Student: What surface does this nanobody cover on its target, a bacterial DUF433 domain-containing protein?
Target: MSKLERIVFDPEVCGGSPVIRGSRYPVELLLDLLAAGLPVTEILDDHPELTADDLLAVIEYGVVGAYRRSLVRH
Starting nanobody: DVQLQESGGGSVQAGGSLTLSCTASGLVDRIAFMGWYRQAPGKERELIATITSSGIIFYKDSVQGRFIITRDNTGDNTKSTVTLQMNRLKPEDTAVYYCNTYDRVTKKRTWGQGTRVTVSS

This is the structural model for those sequences.
């Protein structure tokens, strides 16, 4: 089941950059932490408002973005 | 491999301001993010502000709009200084404040010694 509905774009939040629904957590922040190798448990400890499903949504967002970039031939 | 030196802190009246500083020395390109945590009496340590090496900033809602985190790597790639400007302080901000860094190579956190901040009503 897709979790992408957890990610929203609101021009009043983070300049319209993607955030977790109902929060000010930028998807870019969470991707940065994951890419640095910070364990999911440590991210959730630092950010108790988030759930594991929110982090899975962030990862899915990154996967979808990479797939769409590969389909758009230049 | 990363050493932290914290400074600042102290006692102020409600409505006052304080500046905390944290200097990380070592290989600054390995630091994925630096942040400030605090632990109030009887509470768990909580992250309140972070800045990533790519410049992404996050604030906990309780400090958003009052605290400002900045990072300065001026002239010397062997050191990185993060500053927390704390404005319009409230008694609820009373806590020990900790600087923290994360090394993306070793996967280790380095913690500062803790800096006491007391806000009197």
């Amino acid at each position: 089941m897709s979790k992408l509905e957890r990610i929203v774009f609101d021009p009043e939040v983070c300049g319209g950059s993607p955030v977790i629904r109902g929060s000010r957590y930028p998807v870019e922040l969470l991707l940065d932490l994951l890419a640095a190798g910070l364990p999911v448990t440590e991210i959730l400890d630092d950010h108790p408002e988030l759930t594991a499903d929110d982090l899975l949504a962030v990862i899915e967002y990154g996967v979808v973005g990479a797939y769409r970039r590969s389909l758009v031939r230049h | 491999d990363v050493q932290l030196q914290e400074s600042g802190g102290g006692s102020v009246q409600a409505g006052g301001s304080l500046t905390l500083s944290c200097t990380a020395s070592g290989l600054v390109d390995r630091i994925a993010f630096m942040g400030w945590y605090r632990q109030a009496p009887g509470k768990e340590r909580e992250l309140i502000a972070t800045i990533t090496s790519s410049g992404i900033i996050f604030y906990k809602d309780s400090v958003q709009g009052r605290f400002i985190i900045t990072r300065d790597n001026t002239g010397d790639n062997t050191k990185s200084t993060v500053t927390l400007q704390m404005n319009r302080l409230k008694p609820e901000d009373t806590a020990v404040y900790y600087c923290n860094t994360y090394d993306r190579v070793t996967k280790k956190r380095t913690w500062g010694q803790g800096t006491r901040v007391t806000v009197s009503s």

Tutor: A patch of helices and loops, where the target's Leu29, Leu33, Ala36 and Leu38 are bordered by acidic Glu28, Asp32, Glu42 and Asp46. Numbering is sequential along each chain, not an antibody scheme. All structures and binding effects here are computed rather than measured, and may be mistaken.

Student: The binder's Phe33 in CDR1 rests on target Leu33 and Leu38, and its Phe58 in CDR2 on Tyr25, Leu29 and His47. What do F33T and F58Y do?

Tutor: The variant ranks lower than the start. Tyr58 keeps the same partners, but Thr33 only grazes Leu33, and binder Lys60 loses its salt bridge to Glu49. Threonine is probably too small to cover the leucines.

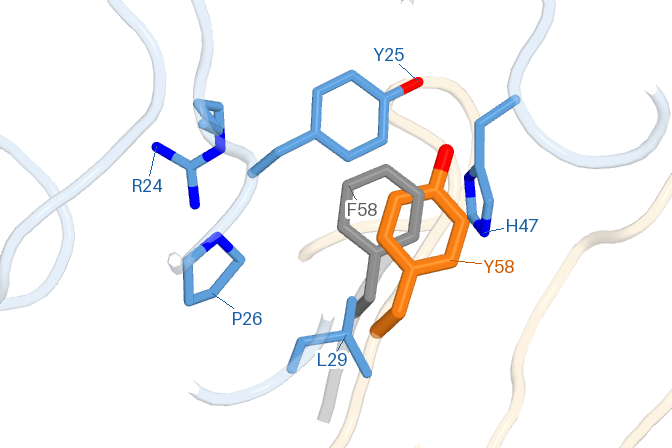
F58Y near target Tyr25, Leu29 and His47, with the old side chain gray, the new one orange and target residues blue. These views use one predicted model apiece and draw its polar contacts as dashes; the discussion ignores those that don't recur across predictions.

Student: What about I56V, F58W and R104S? Binder Ile56 lies against target Glu28 and Leu29, while Arg104 in CDR3 just brushes Ala36.

Tutor: Together they are predicted to be beneficial, and this becomes the running best. Val56 adds target Pro26, Trp58 keeps the old ring's partners, and Ser104 settles against Ala36. The fit may be closer, though no single edit can be credited.

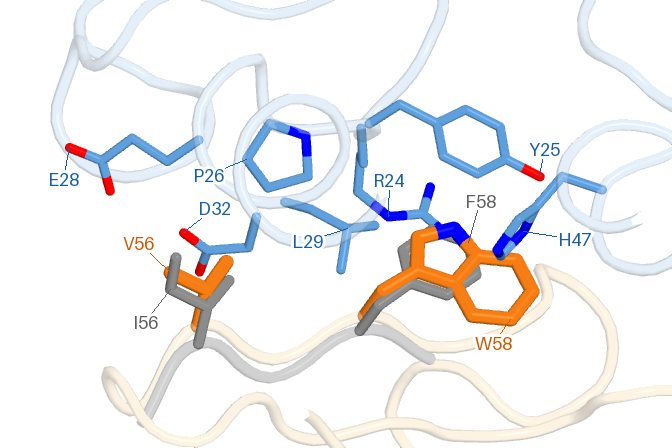
F58W and I56V beside target Tyr25, Pro26, Glu28, Leu29 and His47.

Student: Binder Tyr59 grazes target Arg24. Tyr102 in CDR3 covers Ala36 and Leu38 and hydrogen-bonds to the Gly37 backbone. How do Y59F and Y102I fare?

Tutor: They rank far worse than the running best. Phe59 has no lasting contact, and Ile102 retains only Leu38. A branched side chain probably cannot span this patch as a ring does.

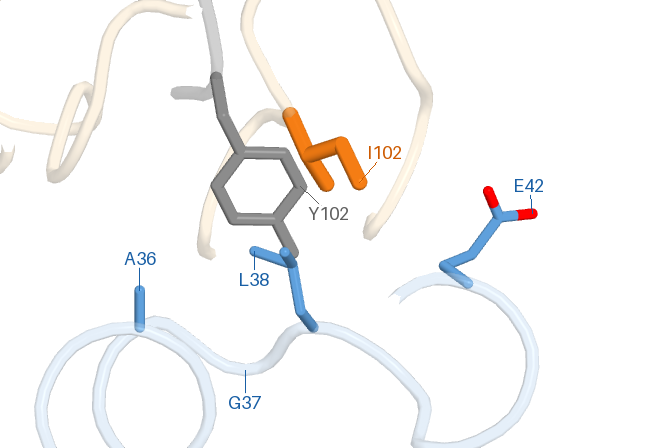
Y102I near target Ala36, Gly37 and Leu38.

Student: In CDR2, Thr52 and Ser54 both hydrogen-bond to target Asp32. What happens with T52I and S54A?

Tutor: The pair is computed to be strongly unfavorable. Ile52 leans on Leu29 and Asp32, and Ala54 skims Glu28 and Asp32. Both hydrogen bonds vanish, likely leaving the carboxylate covered but without partners.

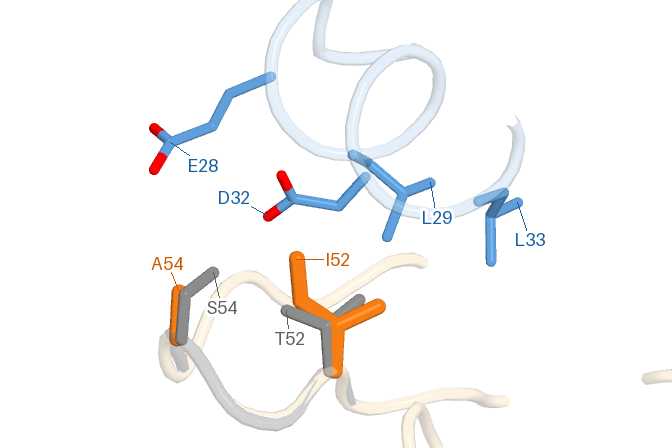
T52I and S54A around target Glu28, Leu29 and Asp32.

Student: And A32V with F33Y? Binder Ala32 lightly touches target Ala36, and Phe33 sits on Leu33 and Leu38.

Tutor: This variant ranks much lower. Tyr33 keeps both leucines, and Val32 meets Ala36, while binder Tyr102 loses it. Crowding by valine or the cost of burying a hydroxyl could be responsible.

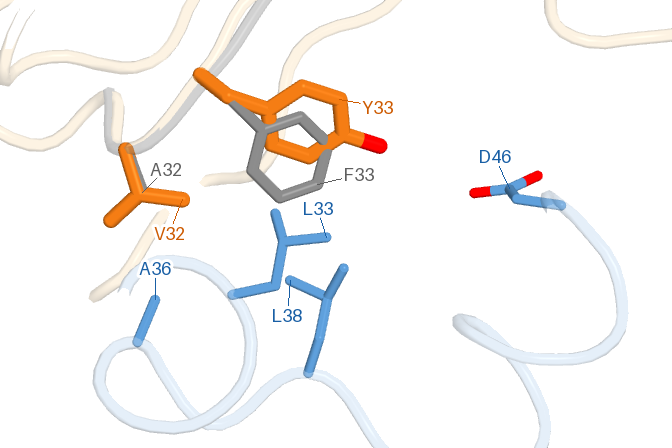
F33Y and A32V near target Leu33, Ala36 and Leu38.

Student: T52R replaces the threonine bonded to target Asp32, and I57V a residue that brushes Pro26. What is the result?

Tutor: They are predicted to destabilize the complex severely. No reliable binding arrangement emerges, so new contacts cannot be read. Arginine may be too long here despite its complementary charge.

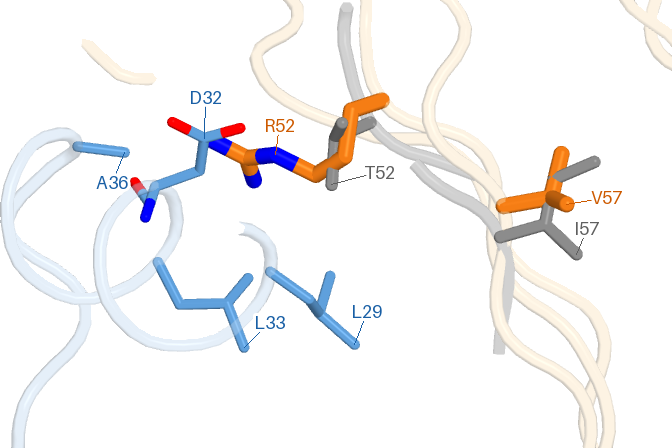
T52R and I57V, with target Leu29, Asp32 and Leu33.

Student: Now F33I, S104Y and R109K. Binder Phe33 covers the two leucines, Ser104 touches target Ala36, and Arg109 in CDR3 forms salt bridges with Glu42 and Asp46.

Tutor: The combination ranks worse. Lys109 preserves the salt bridges and Tyr104 still meets Ala36, but Ile33 no longer reaches Leu38. That gap is a plausible cause, though it isn't isolated.

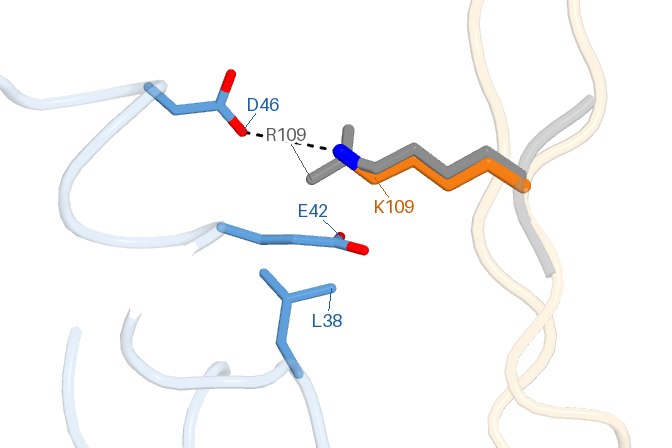
R109K near target Glu42 and Asp46.

Student: What of S53A and S54R? Binder Ser53 has no regular partner, and Ser54 hydrogen-bonds to target Asp32.

Tutor: These are predicted to stabilize the complex and are carried into the new running best. Arg54 lies against Asp32 and forms salt bridges with it and Glu28, although binder Asp61 loses one with Arg24. Ala53 stays out of contact, so charge pairing by Arg54 is the likelier explanation.

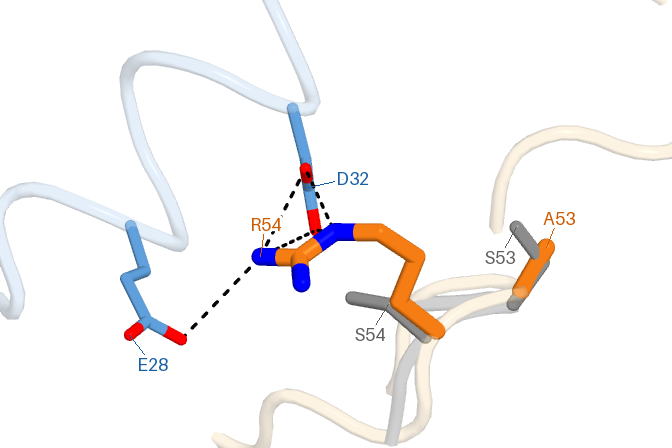
S54R and S53A near target Glu28 and Asp32.

Student: Take T52N, V56H and R109W. Binder Thr52 bonds to target Asp32, Val56 touches Pro26, Glu28 and Leu29, and Arg109 pairs with Glu42 and Asp46.

Tutor: That ranks far below the running best, with no dependable placement of the binder. Tryptophan cannot form salt bridges, and the larger CDR2 side chains may fit poorly, but there are no contacts to check this against.

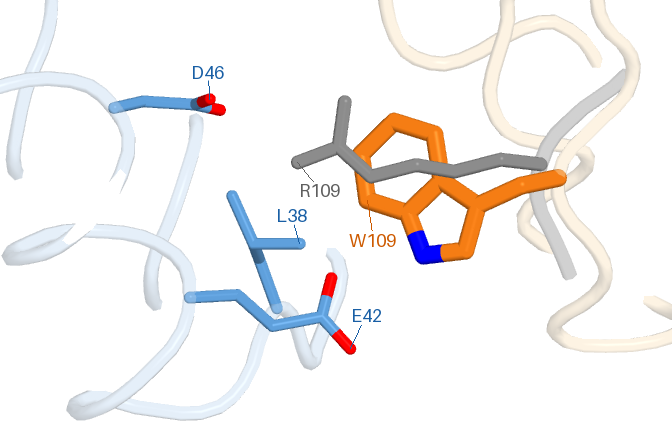
R109W near target Leu38, Glu42 and Asp46, with the variant laid onto the earlier design's pose.

Student: How about Y102F and K108R? Tyr102 covers target Ala36 and Leu38 and bonds to Gly37, while binder Lys108 has no stable contact.

Tutor: They are predicted to be neutral, so the running best stands. Phe102 gives up the hydrogen bond but lies across Ala36, Gly37 and Leu38. Arg108 stays free, and binder Lys107 gains a hydrogen bond to the Ala36 backbone. The ring seems to matter more than its hydroxyl.

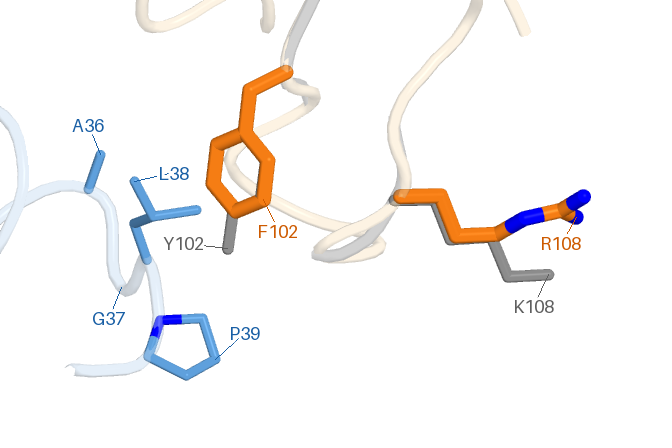
Y102F and K108R near target Ala36, Gly37 and Leu38.

Student: Binder Trp58 rests on target Tyr25, Leu29 and His47, and Tyr102 spans Ala36 to Leu38. What do W58M and Y102I give?

Tutor: A variant predicted to be highly deleterious. Met58 exchanges His47 for Pro26, Ile102 again holds only Leu38, and framework Tyr37 and Leu47 no longer press against target Asp46. Losing both rings may shift the binder.

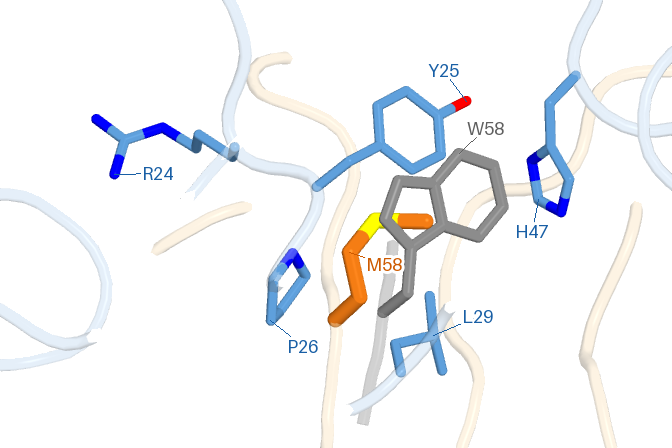
W58M near target Tyr25, Pro26, Leu29 and His47.

Student: And F33R with Y102H, changing the two binder rings that share target Leu38?

Tutor: This ranks far lower. Arg33 gains salt bridges to Glu42 and Asp46 and keeps Leu33, but leaves Leu38. His102 touches only Leu38, and binder Lys60 loses Glu49. The added charge pairs apparently cannot make up for the lost hydrophobic cover.

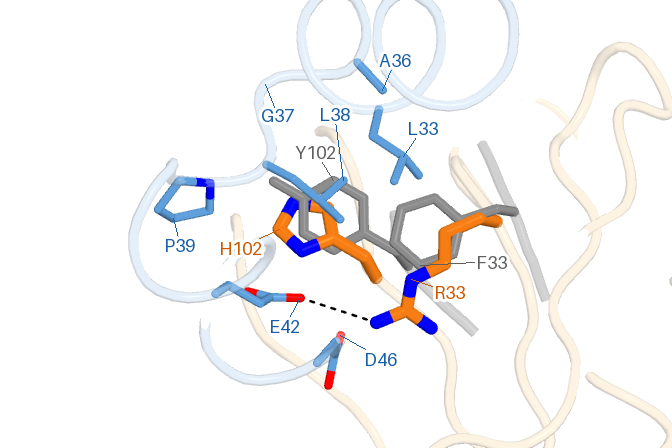
Y102H and F33R near target Leu33, Leu38, Glu42 and Asp46.

Student: Suppose Y102F and K108R come with D103S. Tyr102 holds target Ala36 through Leu38, while binder Asp103 and Lys108 lack steady partners.

Tutor: The variant ranks about level with the running best and isn't kept. Phe102 and Lys107 behave as with the pair alone, and neither Ser103 nor Arg108 engages the target. That probably explains why adding D103S matters little.

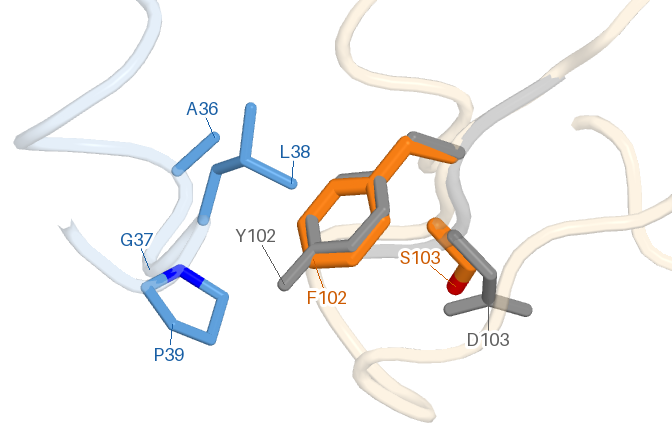
Y102F and D103S near target Ala36, Gly37 and Leu38.

Student: What follows from T52R and W58N? They replace the threonine at target Asp32 and the ring on Tyr25, Leu29 and His47.

Tutor: They are computed to be very unfavorable, and the binder's position is left uncertain. That happens in both variants with Arg52, hinting at a lack of room, though asparagine also removes a broad hydrophobic surface.

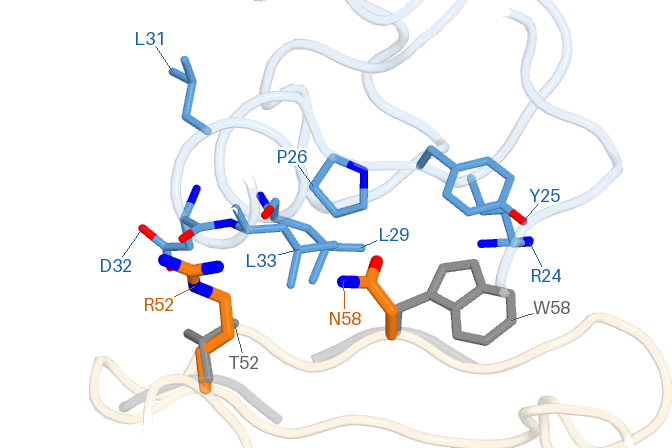
W58N and T52R near target Tyr25, Leu29 and Asp32, with the variant laid onto the earlier design's pose.

Student: Consider F33H and Y102S, where Phe33 touches target Leu33 and Leu38, and Tyr102 touches Ala36 through Leu38.

Tutor: The result ranks much worse. His33 retains both leucines, but Ser102 hardly reaches Leu38. A smaller, more polar pair likely leaves this hydrophobic patch poorly covered.

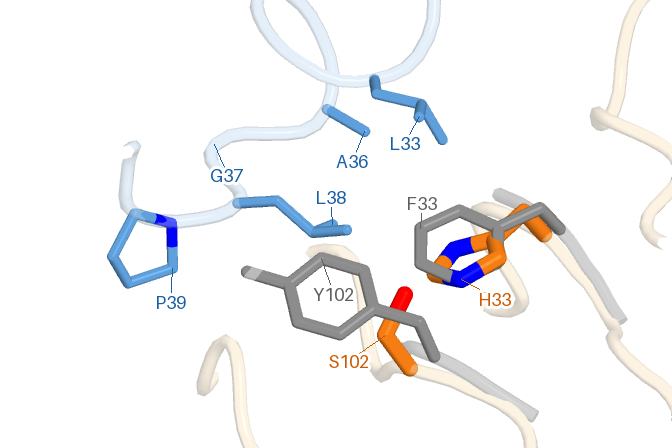
Y102S and F33H near target Leu33, Ala36 and Leu38.

Student: What about R54K, Y102S and S104V? Arg54 pairs with target Glu28 and Asp32, Tyr102 spans Ala36 to Leu38, and Ser104 meets Ala36.

Tutor: They are predicted to destabilize the complex greatly. Lys54 touches Asp32 but forms neither salt bridge. Ser102 contacts Leu38 and hydrogen-bonds to Glu42, yet loses Ala36 and Gly37, while Val104 keeps Ala36. The missing ring and salt bridges could both contribute.

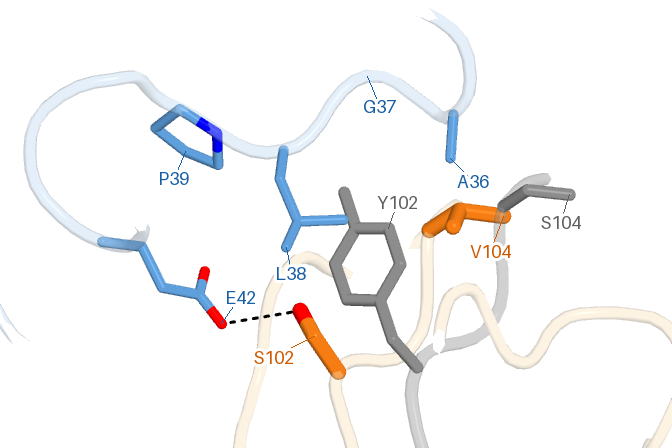
Y102S and S104V near target Ala36, Leu38 and Glu42.

Student: Which design is best overall?

Tutor: The one carrying S53A, S54R, I56V, F58W and R104S. It ranks higher than the start, with moderate confidence in its predicted interface.
Final nanobody: DVQLQESGGGSVQAGGSLTLSCTASGLVDRIAFMGWYRQAPGKERELIATITARGVIWYKDSVQGRFIITRDNTGDNTKSTVTLQMNRLKPEDTAVYYCNTYDSVTKKRTWGQGTRVTVSS

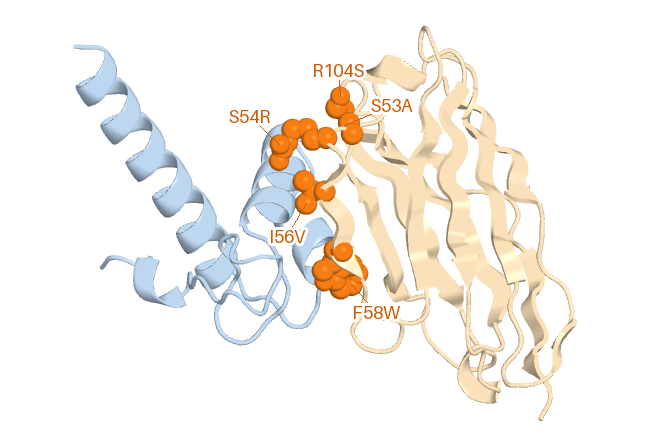
The whole final complex, target pale blue and binder pale orange, with side chains that differ from the start as orange spheres.

Student: So what does this target want from a binder?

Tutor: The predictions favor aromatic rings over its hydrophobic patches: Phe33 on target Leu33 and Leu38, Trp58 on Tyr25, Leu29 and His47, and tyrosine or phenylalanine at binder position 102 across Ala36 to Leu38. Compact Val56 and Ser104 suit the edges.

For the target's acids, they favor a small hydrogen-bond donor, Thr52, at Asp32, with Arg54 reaching Glu28 and Asp32. The best design also keeps Arg109 at Glu42 and Asp46, framework Tyr37 at Asp46, and Lys60 at Glu49.

They argue against replacing Phe33, enlarging Thr52, or putting small, aliphatic or more polar residues in place of the rings at 58 and 102. Since the edits come in groups, these preferences for single positions remain inferences.